# Designing a minibinder against a Squashvirus tail assembly chaperone

The target was a tail assembly chaperone from Squashvirus, possibly a single domain of it. Its binding site combined hydrophobic and charged residues, mostly on helices and loops.

Target sequence: MSIFDIVGYTYKAEQYTPEGLIPALATGPGQDFDGWALGDGVDMSVEDNLNELAAAFGVNREDERSFDSDHFPKVILADQVEFGERFVNEHGHYVPLDND

Starting binder, 94 residues: VNRSPENLRLFVSIAVLGLYVLMQAIEANADPSLDAVFDEFVRRASERFGISEAVLSGESASSEREERLARAAAQIRPVLARRLRAYRERLRRQ

Here is the predicted structure of the unmutated complex.
């Protein structure tokens, strides 16, 4: 695993695995997207989906100082993760980062 | 114009619903039309978020809030179009 690999996302004061971010983006008042997969139906990654959303709403993902992680996700790189940190997965469970 | 944090969250949620609707349309029909996908998105967004279909379609807006919602929904249509076009190009390469 490269130290520059994206291993997760910070959003709304929590950190998520890439798979865990999908329900977090979908869950708001009145939303229920159990089993929803943000990039699977059209062969797109979580990163591809986030880039499209950012373009649609004028978020500059390359300048993370220009937005708040409470409103749009920020990336977590492998070199930013300390030993023993836990991430919320697609089931809402806190899991350790598995570097494999 | 001031972009409120709650508006951005709502717009992201609406856009995510649009992407989900596109995924389901492709699974049900290998070549759905953009209009059919967008019409279903408007219906689902109206049902899920309690927003008038007329507002989401840009047919009726009587307030600044409704105009912002209509613009957000309109911004999703090009995203759906680009993804549907990319999907069709992938099919042709087979």
């Amino acid at each position: 695993m490269s130290i520059f690999d994206i291993v997760g996302y910070t959003y709304k004061a929590e950190q998520y695995t890439p798979e865990g971010l999908i329900p977090a983006l979908a869950t708001g008042p009145g939303q229920d997207f159990d089993g929803w997969a943000l990039g699977d139906g059209v062969d797109m990654s979580v990163e591809d989906n986030l880039n499209e959303l950012a373009a649609a709403f004028g978020v500059n993902r390359e300048d993370e100082r220009s937005f708040d992680s409470d409103h749009f996700p920020k990336v977590i790189l492998a070199d930013q993760v300390e030993f023993g940190e836990r991430f919320v997965n697609e089931h809402g469970h806190y899991v350790p980062l598995d570097n494999d | 114009v001031n972009r409120s944090p709650e508006n951005l969250r709502l717009f992201v949620s609406i856009a995510v619903l649009g992407l989900y609707v596109l995924m389901q349309a492709i699974e049900a029909n290998a070549d759905p039309s953009l209009d059919a996908v967008f019409d279903e998105f408007v219906r689902r967004a109206s049902e899920r978020f309690g927003i008038s279909e007329a507002v989401l379609s840009g047919e009726s807006a009587s307030s600044e809030r409704e105009e912002r919602l209509a613009r957000a929904a309109a911004q999703i249509r090009p995203v759906l179009a680009r993804r549907l076009r990319a999907y069709r190009e992938r099919l042709r390469r087979q």

The binder's first helix lay across target Leu25, Phe33, Trp36, Phe57 and His71, while arginines on its fourth helix met target Met44, Asn49 and Glu52. All structures and binding effects described here were computed, not measured in a laboratory. Each variant was made from the template, meaning the best design so far, and compared with it.

1. For the binder's Arg9 to Pro variant, predicted affinity declined. Arg9, in the first helix, had rested against target Lys12, and the variant could not be placed reliably on the target. The template was unchanged.

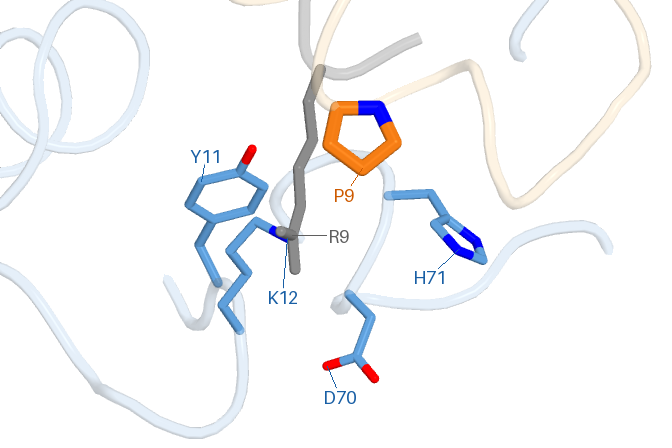
Arg9 to Pro near target Lys12, Asp70 and His71, with the old side chain gray, the new orange and target residues blue. The close-ups each come from a single predicted structure, whose polar contacts are dashed; the description keeps to bonds found in a majority of the models.

2. The Pro5 to Leu variant seemed, in the prediction, to bind less strongly than the template. Binder Pro5 had contacted target His71. Its compact ring may suit the beginning of the helix, but leucine's position was too uncertain to confirm this.

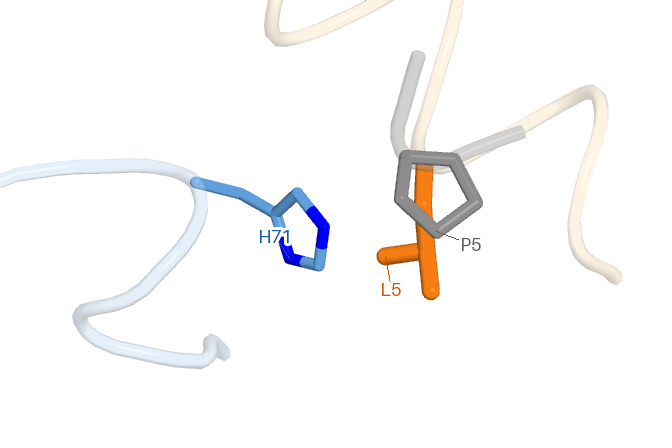
Pro5 to Leu beside target His71.

3. As for Arg9 to Phe, the binder ended up with worse predicted binding. An aromatic ring replaced the flexible, charged side chain beside target Lys12, and no dependable complex emerged to explain the decline.

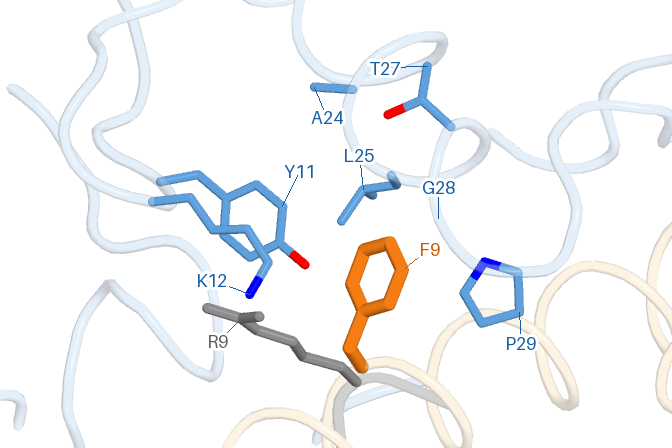
Arg9 to Phe near target Tyr11, Lys12 and Leu25.

4. Mutating Leu8 to His and Leu19 to Lys in the binder weakened predicted binding. Leu8 had nestled against target Phe57 and His71, whereas Leu19 only grazed Asn49. Losing hydrophobic surface plausibly hurt, but the binding geometry was unresolved and neither mutation was tested alone.

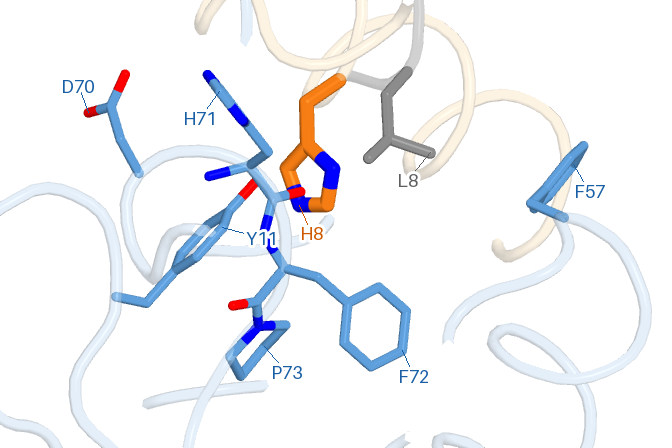
Leu8 to His, overlaid on the template's pose, near target Phe57, His71 and Phe72.

5. Within the binder, changing Phe11 to Tyr and Ala86 to Arg greatly increased predicted affinity. Tyr11 preserved the aromatic contact with target Phe57, and Arg86 reached target Met44, where alanine had made no steady contact. Either mutation or both could be responsible. This variant became the template.

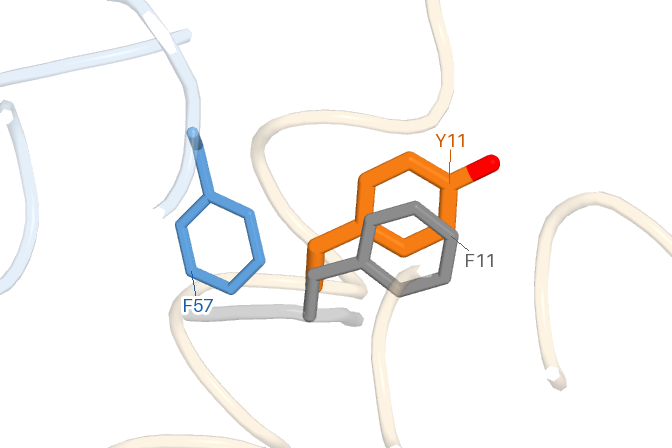
Phe11 to Tyr beside target Phe57.

6. Next came Arg83 to Met with Arg86 to Phe, and predicted affinity worsened sharply. Binder Arg83 had formed a salt bridge with target Glu52 and hydrogen bonds with Asn49 and the Leu38 backbone, and both arginines had touched Met44. The variant's placement was uncertain, but neither new side chain could supply those polar bonds.

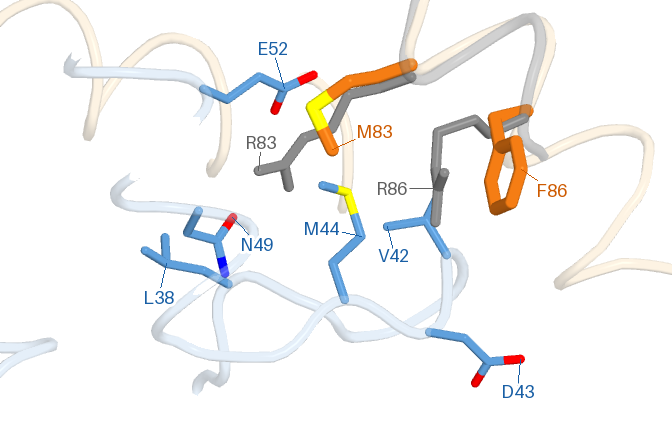
Arg83 to Met and Arg86 to Phe, overlaid on the template's pose, near target Met44, Asn49 and Glu52.

7. For the variant combining Val1 to Pro with Met23 to Arg, computed affinity fell steeply. Binder Val1 had no steady partner, while Met23 had leaned on target Trp36 and Asp40. Arginine may have fitted poorly there despite the nearby acid, though no reliable structure showed this.

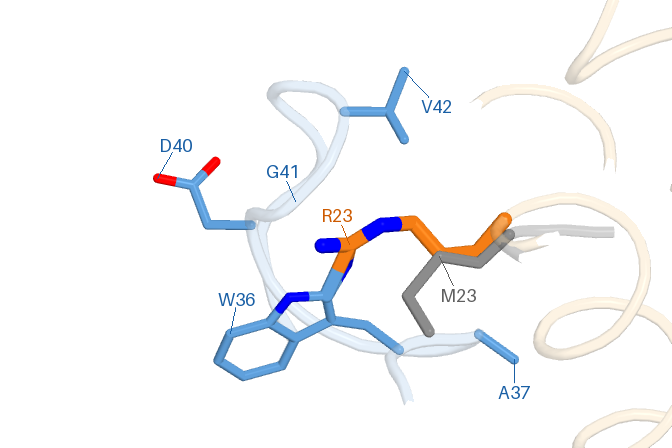
Met23 to Arg near target Trp36, Asp40 and Val42.

8. The variant with Val16 to Gln and Tyr20 to Met appeared, as modelled, to bind far less strongly than the template. Binder Val16 had sat among target Leu25, Ala26, Phe33 and Trp36, with Tyr20 sharing the two aromatic partners. Burying a polar amide there was probably costly, although the mutations came together and left the complex ill defined.

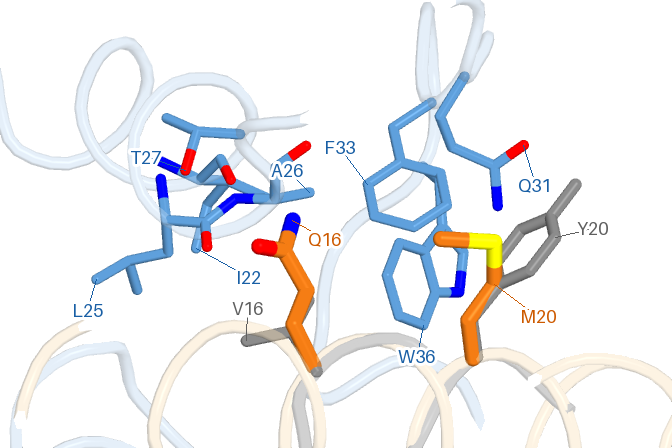
Val16 to Gln and Tyr20 to Met, overlaid on the template's pose, near target Leu25, Phe33 and Trp36.

9. As for Tyr20 to Phe with Arg48 to His, predicted binding ended up much worse. Arg48, on the binder's second helix, had hydrogen-bonded to target Gln31 and the Gly28 backbone. Phenylalanine retained a ring for target Phe33 and Trp36, so histidine's shorter reach is a plausible cause. Without a trustworthy structure, the lost tyrosine hydroxyl could not be excluded.

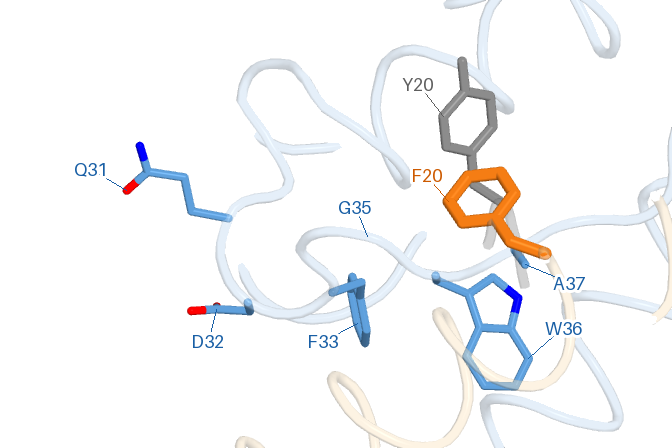
Tyr20 to Phe near target Phe33 and Trp36.

10. Mutating Glu6 to Asp and Ser13 to Val in the binder greatly weakened predicted binding. Glu6 had only brushed target His71, but Ser13 had hydrogen-bonded to target Thr27 and the backbone at Leu25 and Thr27. Valine has no hydroxyl, which may help explain why the variant found no settled position.

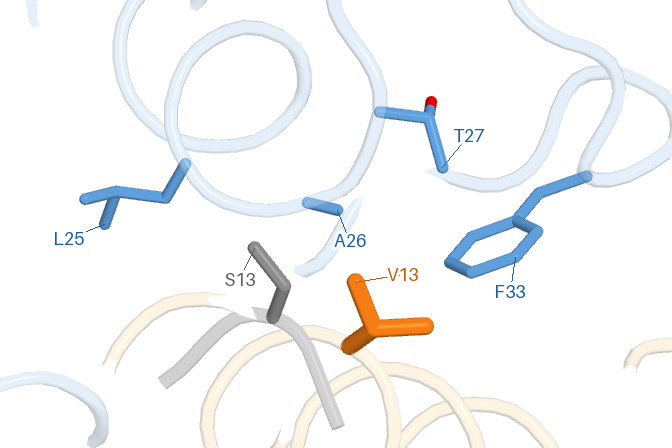
Ser13 to Val near target Leu25, Ala26 and Thr27.

11. Within the binder's fourth helix, Ala72 to Trp decreased predicted affinity. Tryptophan pressed against target Phe57, which alanine had scarcely reached, but binder Ile76 lost its contact with that ring. The added bulk apparently displaced useful packing.

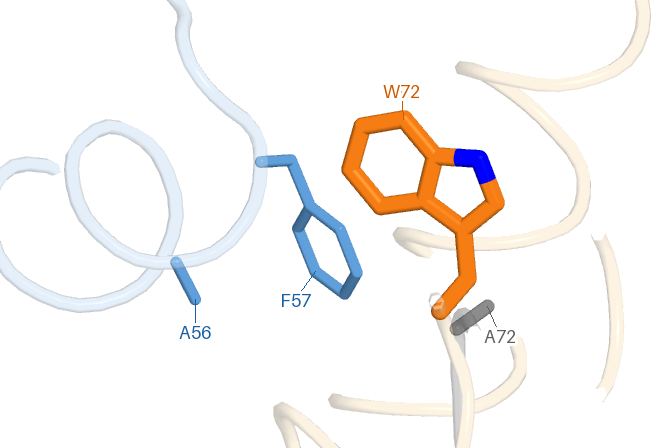
Ala72 to Trp beside target Ala56 and Phe57.

12. Next were Tyr20 to Lys and Ile26 to Leu, and predicted affinity was maintained. Binder position 20 traded contacts with target Phe33 and Trp36 for a salt bridge with Asp34. Position 26 lost a faint contact with target Val42, and binder Ser13 lost its bond to the Leu25 backbone. Gains and losses may have balanced, and the template was kept.

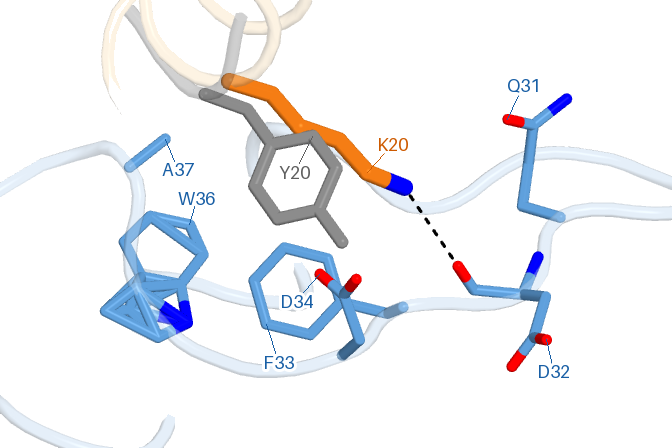
Tyr20 to Lys near target Phe33, Asp34 and Trp36.

13. For the Arg3 to Phe variant, predicted affinity improved. Arg3, in the binder's opening loop, had lacked a steady partner, whereas phenylalanine met target Phe57, probably covering more of its hydrophobic ring. Binder Gln75 and Arg86 gained hydrogen bonds to the target backbone at Ala56 and Val42, respectively, while Met23 lost contact with target Trp36. This variant became the template.

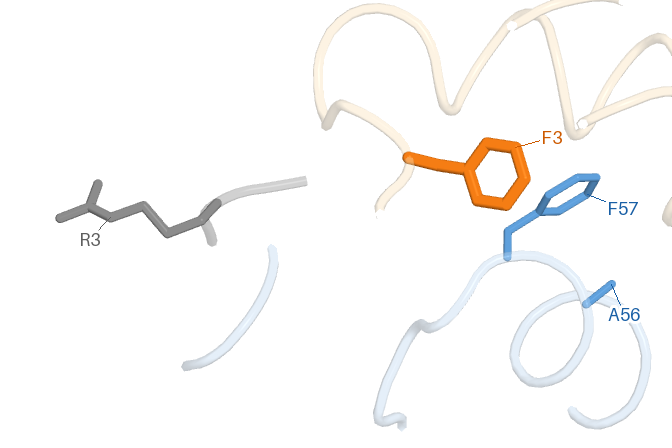
Arg3 to Phe near target Ala56 and Phe57, with the earlier binder overlaid on the variant's pose.

14. The Arg9 to Pro variant seemed this time, by prediction, to bind more strongly than the template, and replaced it. Binder Arg9 had formed a salt bridge with target Asp70 but also lay near the positive Lys12. Proline kept contacts with Lys12 and His71 while shedding both charge interactions. Since the same mutation had hurt the starting design, any benefit from relieving repulsion presumably depended on the intervening mutations.

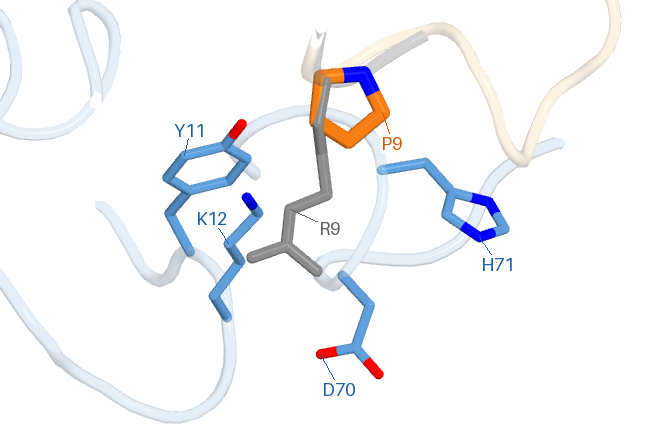
Arg9 to Pro near target Lys12, Asp70 and His71.

15. As for Val1 to Pro with Gln75 to Ala, the binder was predicted to bind about as well as before. Position 1 remained unengaged, position 75 lost its hydrogen bond to target Ala56, and binder Tyr20 lost contact with target Trp36. Those contacts seemed dispensable here, and the template stayed.

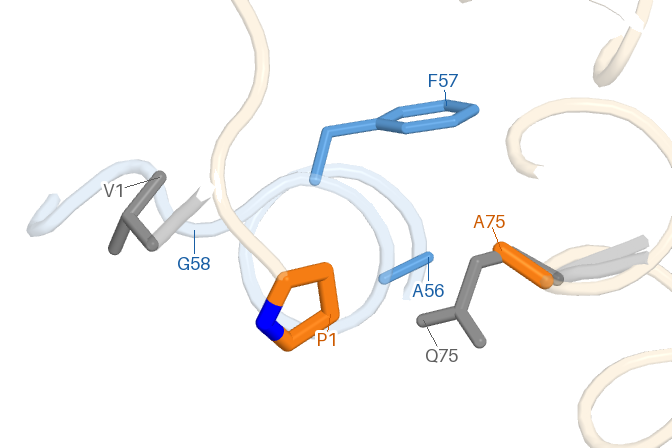
Gln75 to Ala and Val1 to Pro, with target Ala56, Phe57 and Gly58.

16. Mutating Val1 to Ile in the binder left predicted binding essentially as it was. Neither side chain engaged the target steadily, and the mutation was not kept.

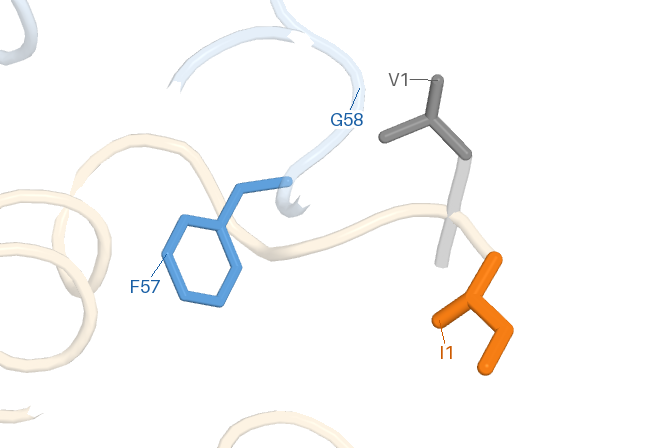
Val1 to Ile, with target Phe57 and Gly58.

17. Within the binder, changing Val1 to Pro and Arg85 to Glu increased predicted affinity, and both were carried forward. Neither position held a steady target contact before or after. Binder Arg83 and Arg90 gained contacts with target Val42 and Gly41, respectively, while Arg82 lost its salt bridge to Glu52. These shifts did not clearly explain the gain.

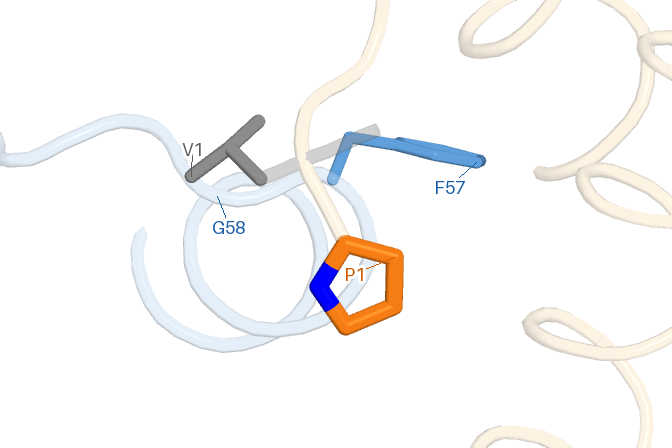
Val1 to Pro, with target Phe57 and Gly58.

18. Next came Ala72 to Tyr, and predicted affinity worsened. Tyrosine lay against target Phe57, which alanine had only skimmed. Binder Ser13 gained a contact with target Ala26, but Gln75 lost its bond to the Ala56 backbone. Like tryptophan, this large ring may have disturbed its neighbours.

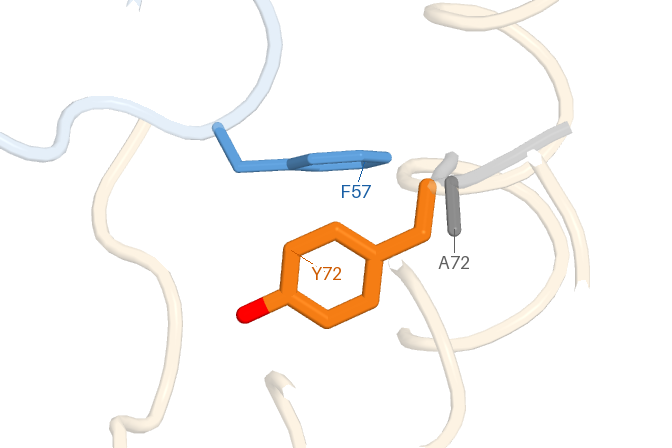
Ala72 to Tyr beside target Phe57.

The best design was variant 17, predicted to bind far better than the start. It carried Val1 to Pro, Arg3 to Phe, Arg9 to Pro, Phe11 to Tyr, Arg85 to Glu and Ala86 to Arg.

Final sequence: PNFSPENLPLYVSIAVLGLYVLMQAIEANADPSLDAVFDEFVRRASERFGISEAVLSGESASSEREERLARAAAQIRPVLARRLERYRERLRRQ

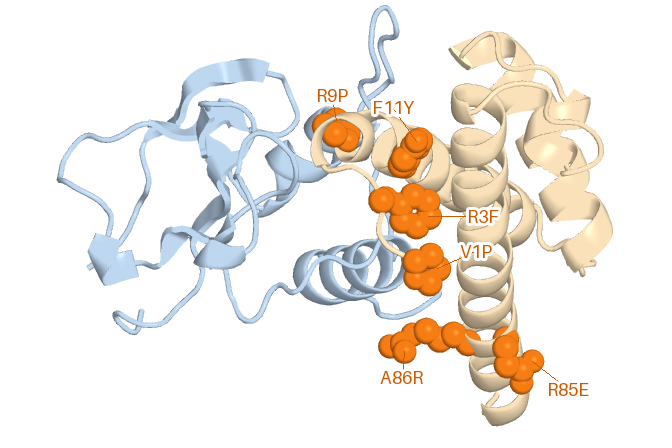
The final complex, with the target pale blue, the binder pale orange and side chains that differ from the start as orange spheres.

Against this target, the predictions favor a largely hydrophobic binder face, with Phe3, Leu8, Tyr11 and Val12 around target Phe57, and Val16 against Trp36 and Leu38. Near target His71 they favor proline at binder position 5, and at position 9 once Phe3, Tyr11 and Arg86 are present. The preferred polar contacts, inferred mainly from paired mutations, come from binder Ser13 at the target's Leu25 backbone, Arg48 near Gln31, Arg83 at Asn49 and Glu52, and Arg86 along Val42 to Met44.

Binder positions 1, 20 and 75 appear more tolerant, at least in some combinations. The predictions disfavor large aromatic rings at position 72 and, less certainly, polar replacements for the hydrophobic residues at 8, 16 and 23 or the loss of the serine and arginine hydrogen bonds.